The target is an N-acetyltransferase family protein from Bacillaceae.

Target sequence: MSVYVSQKSNGKGIGSTLLQHLIEVSEKNGYWMLQGGIFPENTRSLLLHKKCGFREVGRRERIGKMDGVWRDTILVERRSSKVGIT

Starting nanobody (VHH), numbered sequentially along the chain: QVQLVESGGGLVQAGGSLRLSCAASGRTFGILIMGWFRQAPGKEREFVAAILWSGGETYYADSVKGRFTISRDNAKNTVYLQMNSLKPEDTAVYYCAAIRLPGSGRIPYYYQYWGQGTQVTVSS

Backbone model:
Amino acid sequence: MSVYVSQKSNGKGIGSTLLQHLIEVSEKNGYWMLQGGIFPENTRSLLLHKKCGFREVGRRERIGKMDGVWRDTILVERRSSKVGIT
Amino acid sequence: QVQLVESGGGLVQAGGSLRLSCAASGRTFGILIMGWFRQAPGKEREFVAAILWSGGETYYADSVKGRFTISRDNAKNTVYLQMNSLKPEDTAVYYCAAIRLPGSGRIPYYYQYWGQGTQVTVSS
């Protein structure tokens, strides 16, 4: 499994423009669901994702180790309204 | 397991130009978007530019439109930022970022990677 760098407390790890674009690309590639992980303290990113249609699924405890510290993430997901409509 | 390495930063006089490079290595399949953010002292990190890995569509912050150009070399997994007509307010640490969506046929999970940053200083 890849170690990923999630957004830190700066609040602008993924901007509105990039997040909308990620959504568009995922739908163009036929994905009906898109998930990501956000640090709990990154409240600006949590709000941005909610505004872009992501739902907070739950908190994943100590799921990754970064700089010697085990970190939680908030699992977020977005169900497309355009793809996967049988 | 994606490493991003920026280069090309430095000191330049206002009106000058710099070209930043960011090379991606490791598990690079599924990279969808690469781009640049910057952070000036005492300010929040802000979006600068991004490019789609497939199709090459580009996006720019309003503050850099017409002055900065993002481009890519897919064979080298490298993105470039050509910065022209530089202003003192462009002074910042510039960070390369990548969005990877490897797609496994199940629920896709996007991954975000950041470089270490490269300093750009524009003197008046």
């Amino acid at each position: 499994m890849s170690v990923y760098v999630s957004q830190k407390s700066n609040g602008k790890g993924i901007g509105s423009t990039l997040l909308q674009h990620l959504i568009e690309v995922s739908e163009k590639n036929g994905y009906w669901m898109l998930q990501g992980g956000i640090f709990p303290e990154n409240t600006r990113s949590l709000l941005l994702h909610k505004k872009c249609g992501f739902r907070e699924v739950g908190r994943r405890e100590r799921i990754g180790k970064m700089d010697g510290v085990w970190r939680d993430t908030i699992l977020v997901e977005r169900r497309s309204s355009k793809v996967g409509i049988t | 397991q994606v490493q991003l390495v920026e280069s090309g930063g430095g000191l330049v006089q206002a009106g000058g130009s710099l070209r930043l490079s960011c090379a991606a290595s490791g598990r690079t399949f599924g990279i969808l978007i690469m781009g640049w953010f910057r952070q000036a002292p005492g300010k929040e990190r802000e979006f600068v530019a991004a490019i789609l890995w497939s199709g090459g569509e580009t996006y720019y912050a309003d503050s850099v439109k017409g002055r900065f150009t993002i481009s890519r070399d897919n064979a080298k997994n490298t993105v470039y930022l050509q910065m022209n007509s530089l202003k003192p307010e462009d002074t910042a640490v510039y960070y390369c970022a990548a969005i990877r969506l490897p797609g496994s046929g199940r629920i896709p999970y996007y991954y975000q990677y950041w470089g270490q940053g490269t300093q750009v200083t524009v003197s008046s």

Every structure and effect described here is a computed prediction, not a measurement.

## Variant 1

With Y59->W/P108->L/Q112->F, is binding to the target tightened or loosened?

Prediction: Seemingly neither, so the parent sequence stays. In the binder's CDR2, W59 keeps the contact with target H21 and adds a hydrogen bond to it. In CDR3, L108 trades packing against target M33 for a backbone hydrogen bond, while F112 loses glutamine's contacts with target Q7 and I14. Gains and losses may cancel.

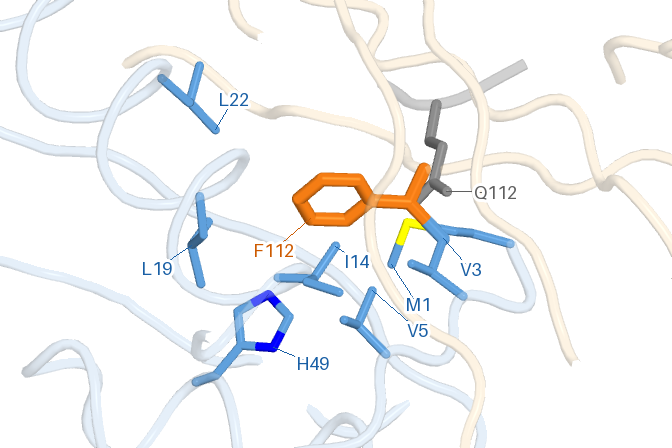
Q112->F, with the old side chain gray, the new one orange, and target residues including V5 and I14 blue. These views use one predicted model apiece and draw its polar contacts as dashes; a bond that most other predictions lack is treated as absent in the text.

## Variant 2

Tighter or looser binding after L52->D/R100->N/G103->T?

Prediction: Looser, and the variant cannot be placed reliably. In the parent sequence, CDR2's L52 grazes target V25, while in CDR3, G103 grazes target Y31 and R100 has no consistent partner. A charge beside valine may be costly, but no replacement is isolated here.

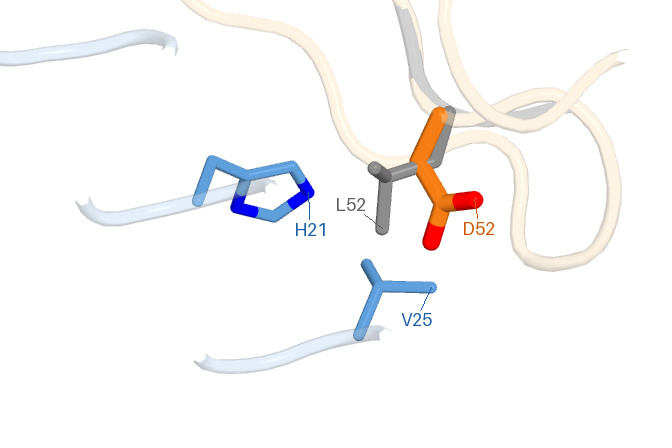
L52->D, overlaid on the parent's pose, with target H21 and V25.

## Variant 3

Could you say whether L32->Q/Y109->Q is a favourable change for binding the target?

Prediction: No, unfavourable. CDR1's L32 originally rests against target V25. CDR3's Y109 lies against target Q35, G36 and L75 and hydrogen bonds to the G37 backbone. Glutamine plausibly offers too little nonpolar surface at one or both sites, though the new contacts are uncertain.

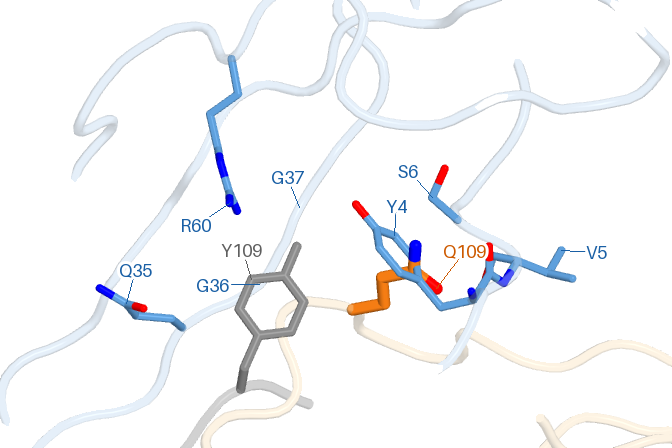
Y109->Q, overlaid on the parent's pose, with target Q35, G36 and G37.

## Variant 4

Y109->E: keep or toss, binding-wise?

Prediction: Toss; modelled binding worsens, and no dependable arrangement emerges. This lone replacement suggests that glutamate, charged and flexible, cannot stand in for a flat ring lying over target Q35 and G36.

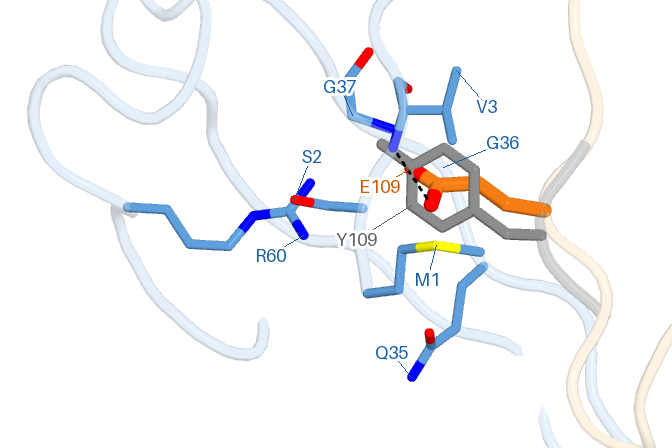
Y109->E with target Q35, G36, G37 and R60.

## Variant 5

Is binding to the target preserved, improved, or reduced following R100->Y/S104->F/Y109->Q?

Prediction: Reduced. Binder R100 and S104 have no lasting target contacts in the parent sequence, so losing Y109 from the target strand is the likeliest cause. The variant's placement is unclear, and the new aromatic residues could also disturb CDR3.

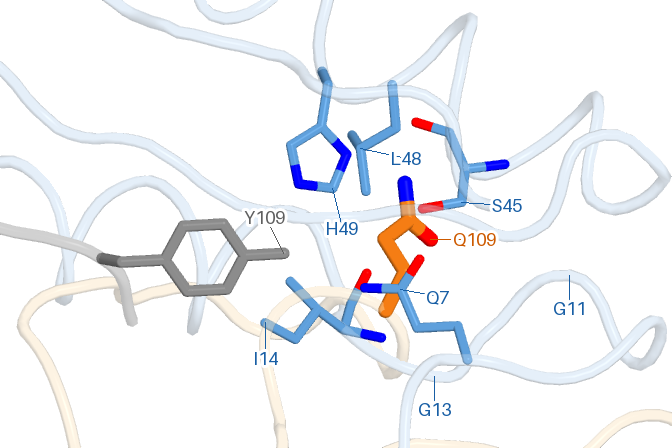
Y109->Q, overlaid on the parent's pose, with target Q7, I14 and H49.

## Variant 6

With P108->F/Y109->N/Y113->F, is binding tightened or loosened?

Prediction: Loosened, by the look of it. In the parent sequence, P108 sits against target Y31 and M33, and Y113 only brushes target Y4 and V5. Removing the binder's Y109 ring is again a plausible cause, but there is no trustworthy structure to check this against.

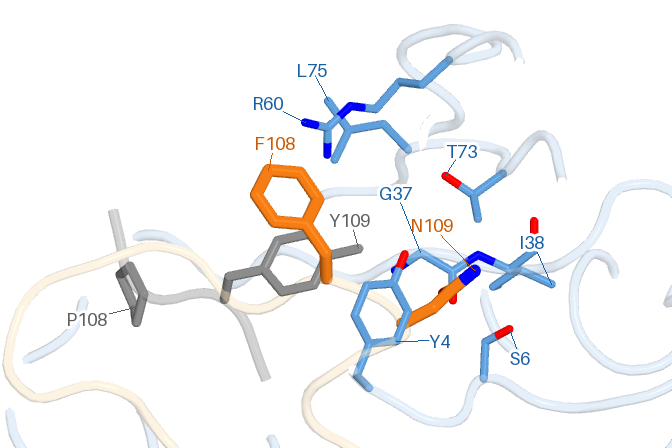
Y109->N/P108->F, overlaid on the parent's pose, with target G37, R60 and L75.

## Variant 7

Tighter or looser binding after L52->H?

Prediction: Looser, with the binder's position left in doubt. Binder L52 makes only a glancing contact with target V25, which hardly explains the loss. As with aspartate, a more polar side chain may suit this part of CDR2 poorly.

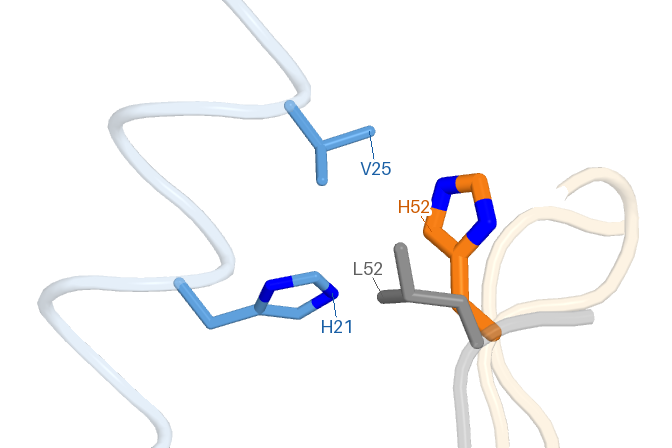
L52->H with target H21 and V25.

## Variant 8

Could you say whether I33->K/E57->T is a favourable change for binding?

Prediction: No, strongly unfavourable, and the complex is poorly defined. CDR1's I33 originally nestles against H21 and L22 on a target helix, whereas CDR2's E57 has no regular partner. Burying lysine's charge against that helix is the more probable problem.

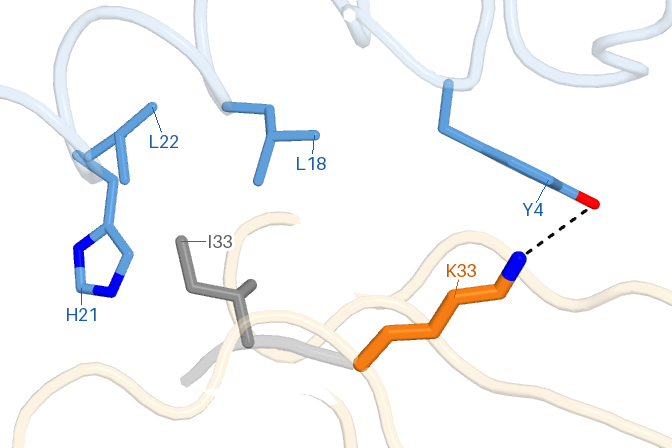
I33->K with target L18, H21 and L22.

## Variant 9

Y110->S: keep or toss, binding-wise?

Prediction: Toss; binding is expected to worsen. CDR3's Y110 fits against target L22, L34, Q35 and G36, and hydrogen bonds to H49 and the Q35 backbone. Serine is presumably too small to fill this space between helix and strand, although its own contacts are unresolved.

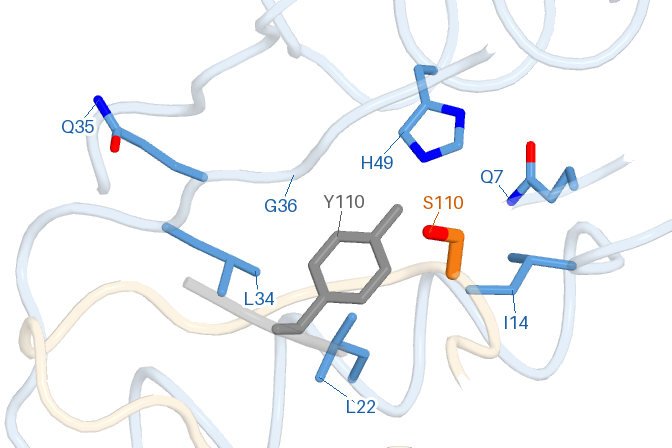
Y110->S, overlaid on the parent's pose, with target L22, L34 and H49.

## Variant 10

Is binding preserved, improved, or reduced following Y109->L/Y111->F?

Prediction: Reduced, with no convincing placement. Binder Y111 leans on target Y4, which phenylalanine could in principle also do. Leucine at 109 lacks both the ring and the hydroxyl available to target G37, hinting that hydrophobicity alone is insufficient there.

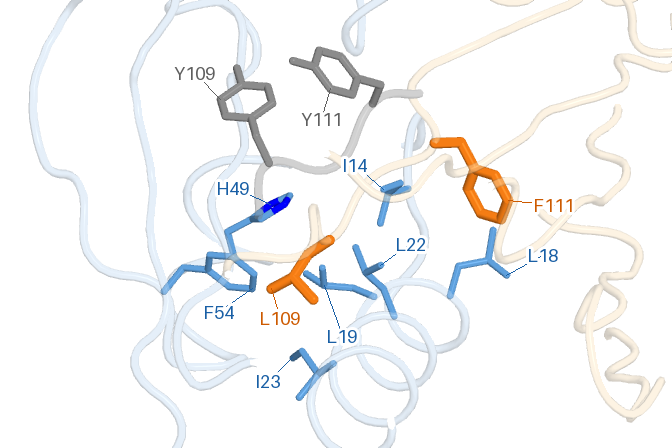
Y109->L/Y111->F, overlaid on the parent's pose, with target I14, L22 and H49.

## Variant 11

With Y59->N, is binding tightened or loosened?

Prediction: Loosened, by the look of it, and the new geometry is uncertain. Binder Y59 rests against target H21, as tryptophan does in variant 1. That histidine seems to favour a broad aromatic neighbour over a short amide.

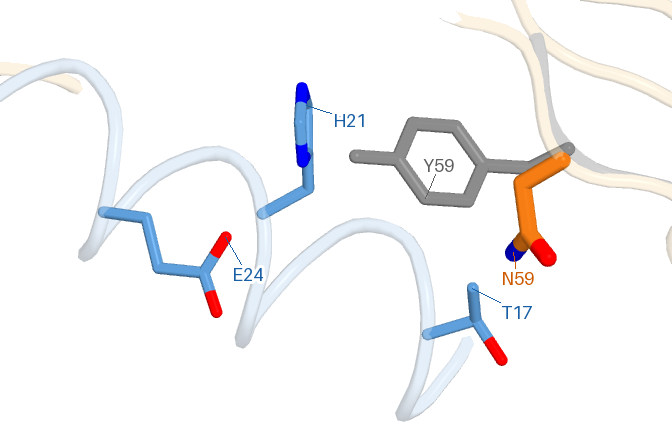
Y59->N, overlaid on the parent's pose, with target T17, H21 and E24.

## Variant 12

Tighter or looser binding after R106->G/P108->G?

Prediction: Much tighter, and this becomes the parent sequence. Where binder R106 had no stable contact, G106 forms backbone hydrogen bonds with target G30, W32 and M33. Binder G108 gives up proline's packing on target Y31 and M33, keeps the backbone bond to Q35 and adds one to M33. Nearby, binder P102 and G103 gain backbone hydrogen bonds to target Y31.

Glycine allows unusual backbone angles and has the amide hydrogen that proline lacks, so the pair probably lets CDR3 settle along the target strand. Neither replacement can take the credit alone.

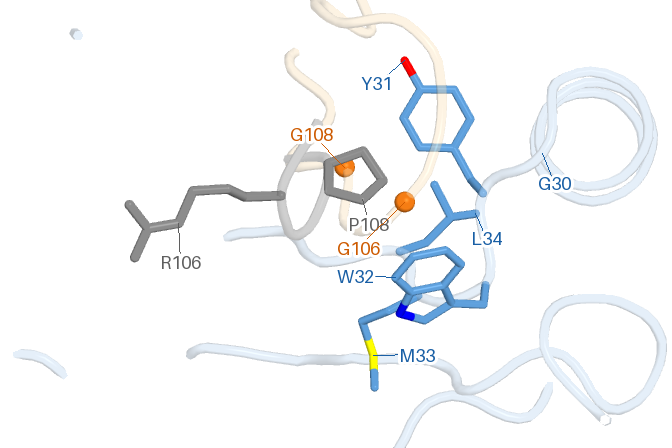
R106->G/P108->G with target G30, Y31, W32 and M33.

## Variant 13

Could you say whether Y110->I is a favourable change for binding?

Prediction: Neutral, neither favourable nor harmful, so Y110 stays. Binder I110 loses the hydrogen bond to target H49, but still touches L22 and F54, adds M1 and L34, and keeps the Q35 backbone bond. The binder shifts, losing framework contacts at F37 and R45. Nonpolar bulk appears able to compensate for the missing tyrosine.

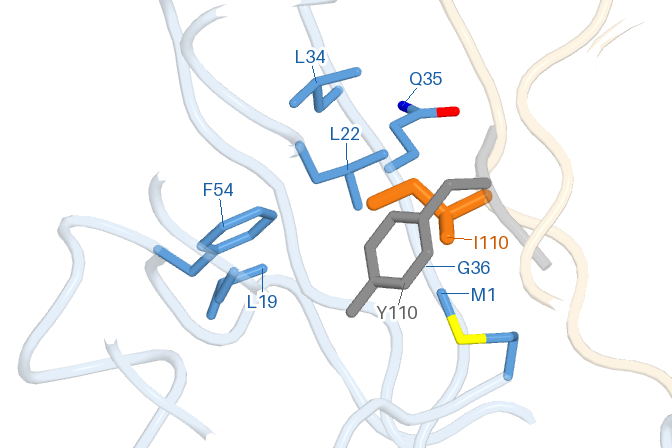
Y110->I with target M1, L22, L34 and F54.

## Variant 14

I33->D/Y109->G: keep or toss, binding-wise?

Prediction: Toss; computed binding worsens greatly, leaving no credible arrangement. Binder I33 had covered target L18, H21 and L22, while Y109 had engaged target M1, Q35, G36 and G37. A charge on the greasy helix face and the loss of the ring over the strand could both contribute.

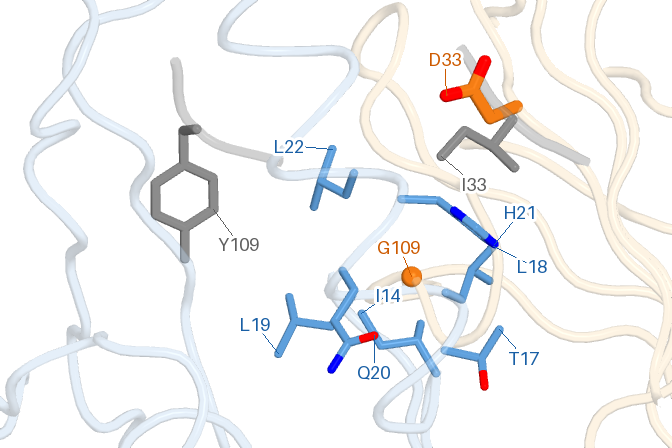
I33->D/Y109->G, overlaid on the parent's pose, with target L18, H21 and L22.

## Variant 15

Is binding preserved, improved, or reduced following G105->N/I107->V/Y110->Q?

Prediction: Reduced. Binder N105 loses glycine's backbone bond to target Y31, and V107 touches target W32 and M33 instead of M33 and Q35. Binder Q110 retains the hydrogen bonds to target Q35 and H49, but its packing shrinks to L22. Other CDR3 backbone bonds to target G30 and Y31 disappear, so both loop shape and lost packing may matter.

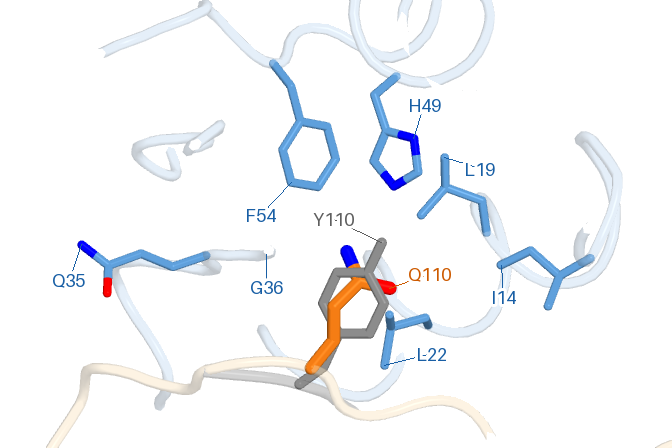
Y110->Q with target L22, Q35, H49 and F54.

## Variant 16

With A50->L, is binding tightened or loosened?

Prediction: Tightened, by the look of it, and L50 joins the parent sequence. In CDR2, A50 scarcely reaches target L18, whereas leucine presses against target H21. The longer nonpolar side chain likely fills spare room beside the helix.

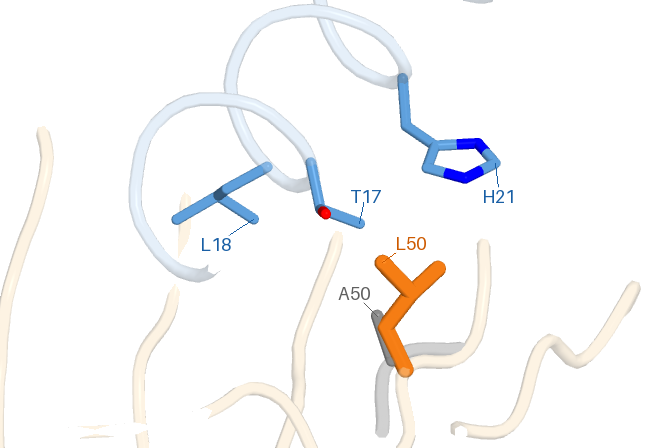
A50->L with target T17, L18 and H21.

## Variant 17

Tighter or looser binding after Y110->S in the current parent sequence?

Prediction: Much looser. Binder S110 keeps the backbone bond to target Q35 but loses the packing on L22, Q35 and G36 and the hydrogen bond to H49. Binder P102 and S104 also lose their backbone bonds to target Y31. Since isoleucine is tolerated without the H49 bond, lost bulk is the likelier explanation.

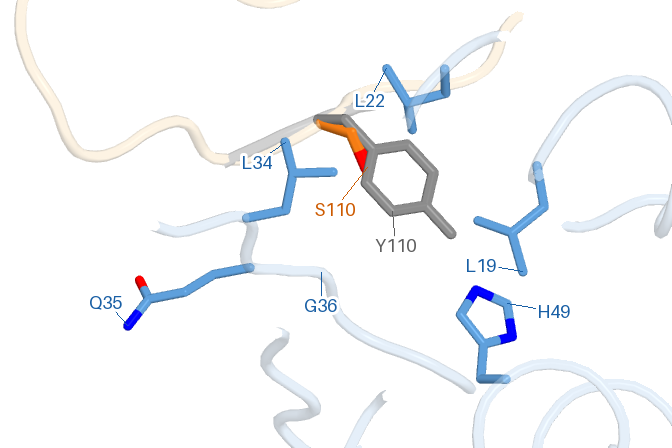
Y110->S with target L22, Q35, G36 and H49.

## Variant 18

Could you say whether S54->R/S104->G/Q112->L is a favourable change for binding?

Prediction: Yes, favourable, and all three enter the parent sequence. Binder S54 and Q112 had no persistent contacts in the preceding parent. Now CDR2's R54 hydrogen bonds to target N29, and CDR3's L112 tucks against target Q7, G13 and I14 while pairing with the S6 backbone. Binder G104 loses serine's backbone bond to target Y31, but L101 gains one. Arginine's reach and leucine's nonpolar surface may both help, though their shares cannot be separated.

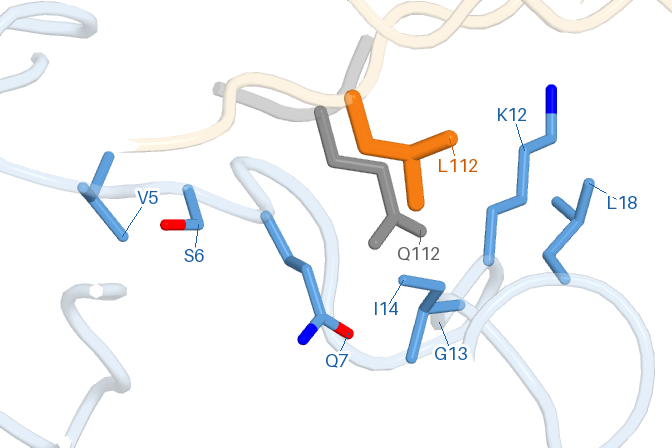
Q112->L with target S6, Q7, G13 and I14.

## Variant 19

P102->I/G108->T: keep or toss, binding-wise?

Prediction: Toss; modelled binding worsens. Binder T108 keeps the backbone bonds to target M33 and Q35 and adds packing on Y31 and L34. However, binder I102 and L101 no longer hydrogen bond to target Y31, and framework R45 and Y95 lose contacts with target G13 and K12, respectively. Either replacement might reshape CDR3 enough to outweigh the added packing.

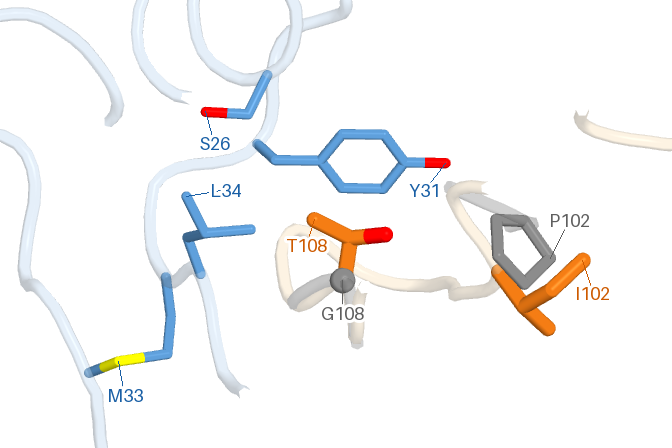
P102->I/G108->T with target S26, Y31, M33 and L34.

## The resulting design

The best design is variant 18, which carries A50->L/S54->R/S104->G/R106->G/P108->G/Q112->L. It is predicted to bind far better than the starting nanobody, and its interface is modelled with confidence.

Final sequence: QVQLVESGGGLVQAGGSLRLSCAASGRTFGILIMGWFRQAPGKEREFVALILWRGGETYYADSVKGRFTISRDNAKNTVYLQMNSLKPEDTAVYYCAAIRLPGGGGIGYYYLYWGQGTQVTVSS

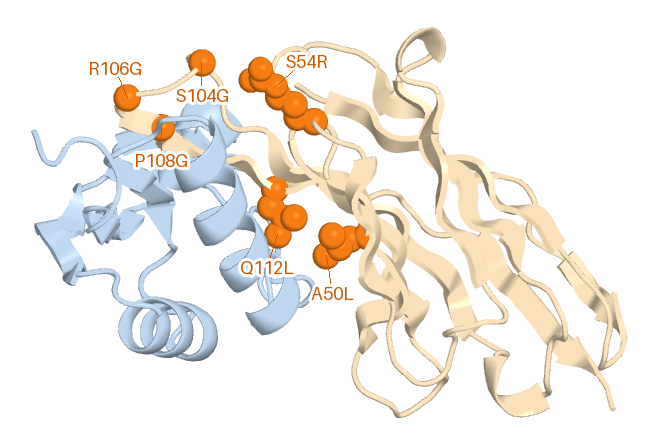
The whole final complex, with the target pale blue, the binder pale orange, and side chains that differ from the start as orange spheres.

## What does this target want from a binder?

The predictions favour a CDR3 whose backbone pairs with the target from G30 to Q35. Glycines at binder 106 and 108, introduced together, give the largest predicted gain. Beside them, binder 109 does best as tyrosine, lying over target Q35 and G36 and hydrogen bonding to G37. Binder 110 needs a bulky, largely nonpolar side chain against target L22, with tyrosine and isoleucine faring about equally.

Along the target helix from L18 to V25, the predictions favour hydrophobic or aromatic binder residues: L32, I33, L50, L52 and Y59. Single replacements support the last three, while the evidence for L32 and I33 comes from combinations. Binder R54, reaching target N29, and L112, against the target loop around G13 and I14, are favoured as a group with G104.

The changes to avoid, on these predictions, are a charge at binder 33, polar residues at 52, a short polar side chain at 59, serine and probably glutamine at 110, and the loss of Y109. Replacements that cost CDR3 its backbone hydrogen bonds to target Y31 also deserve caution, even when they add packing elsewhere.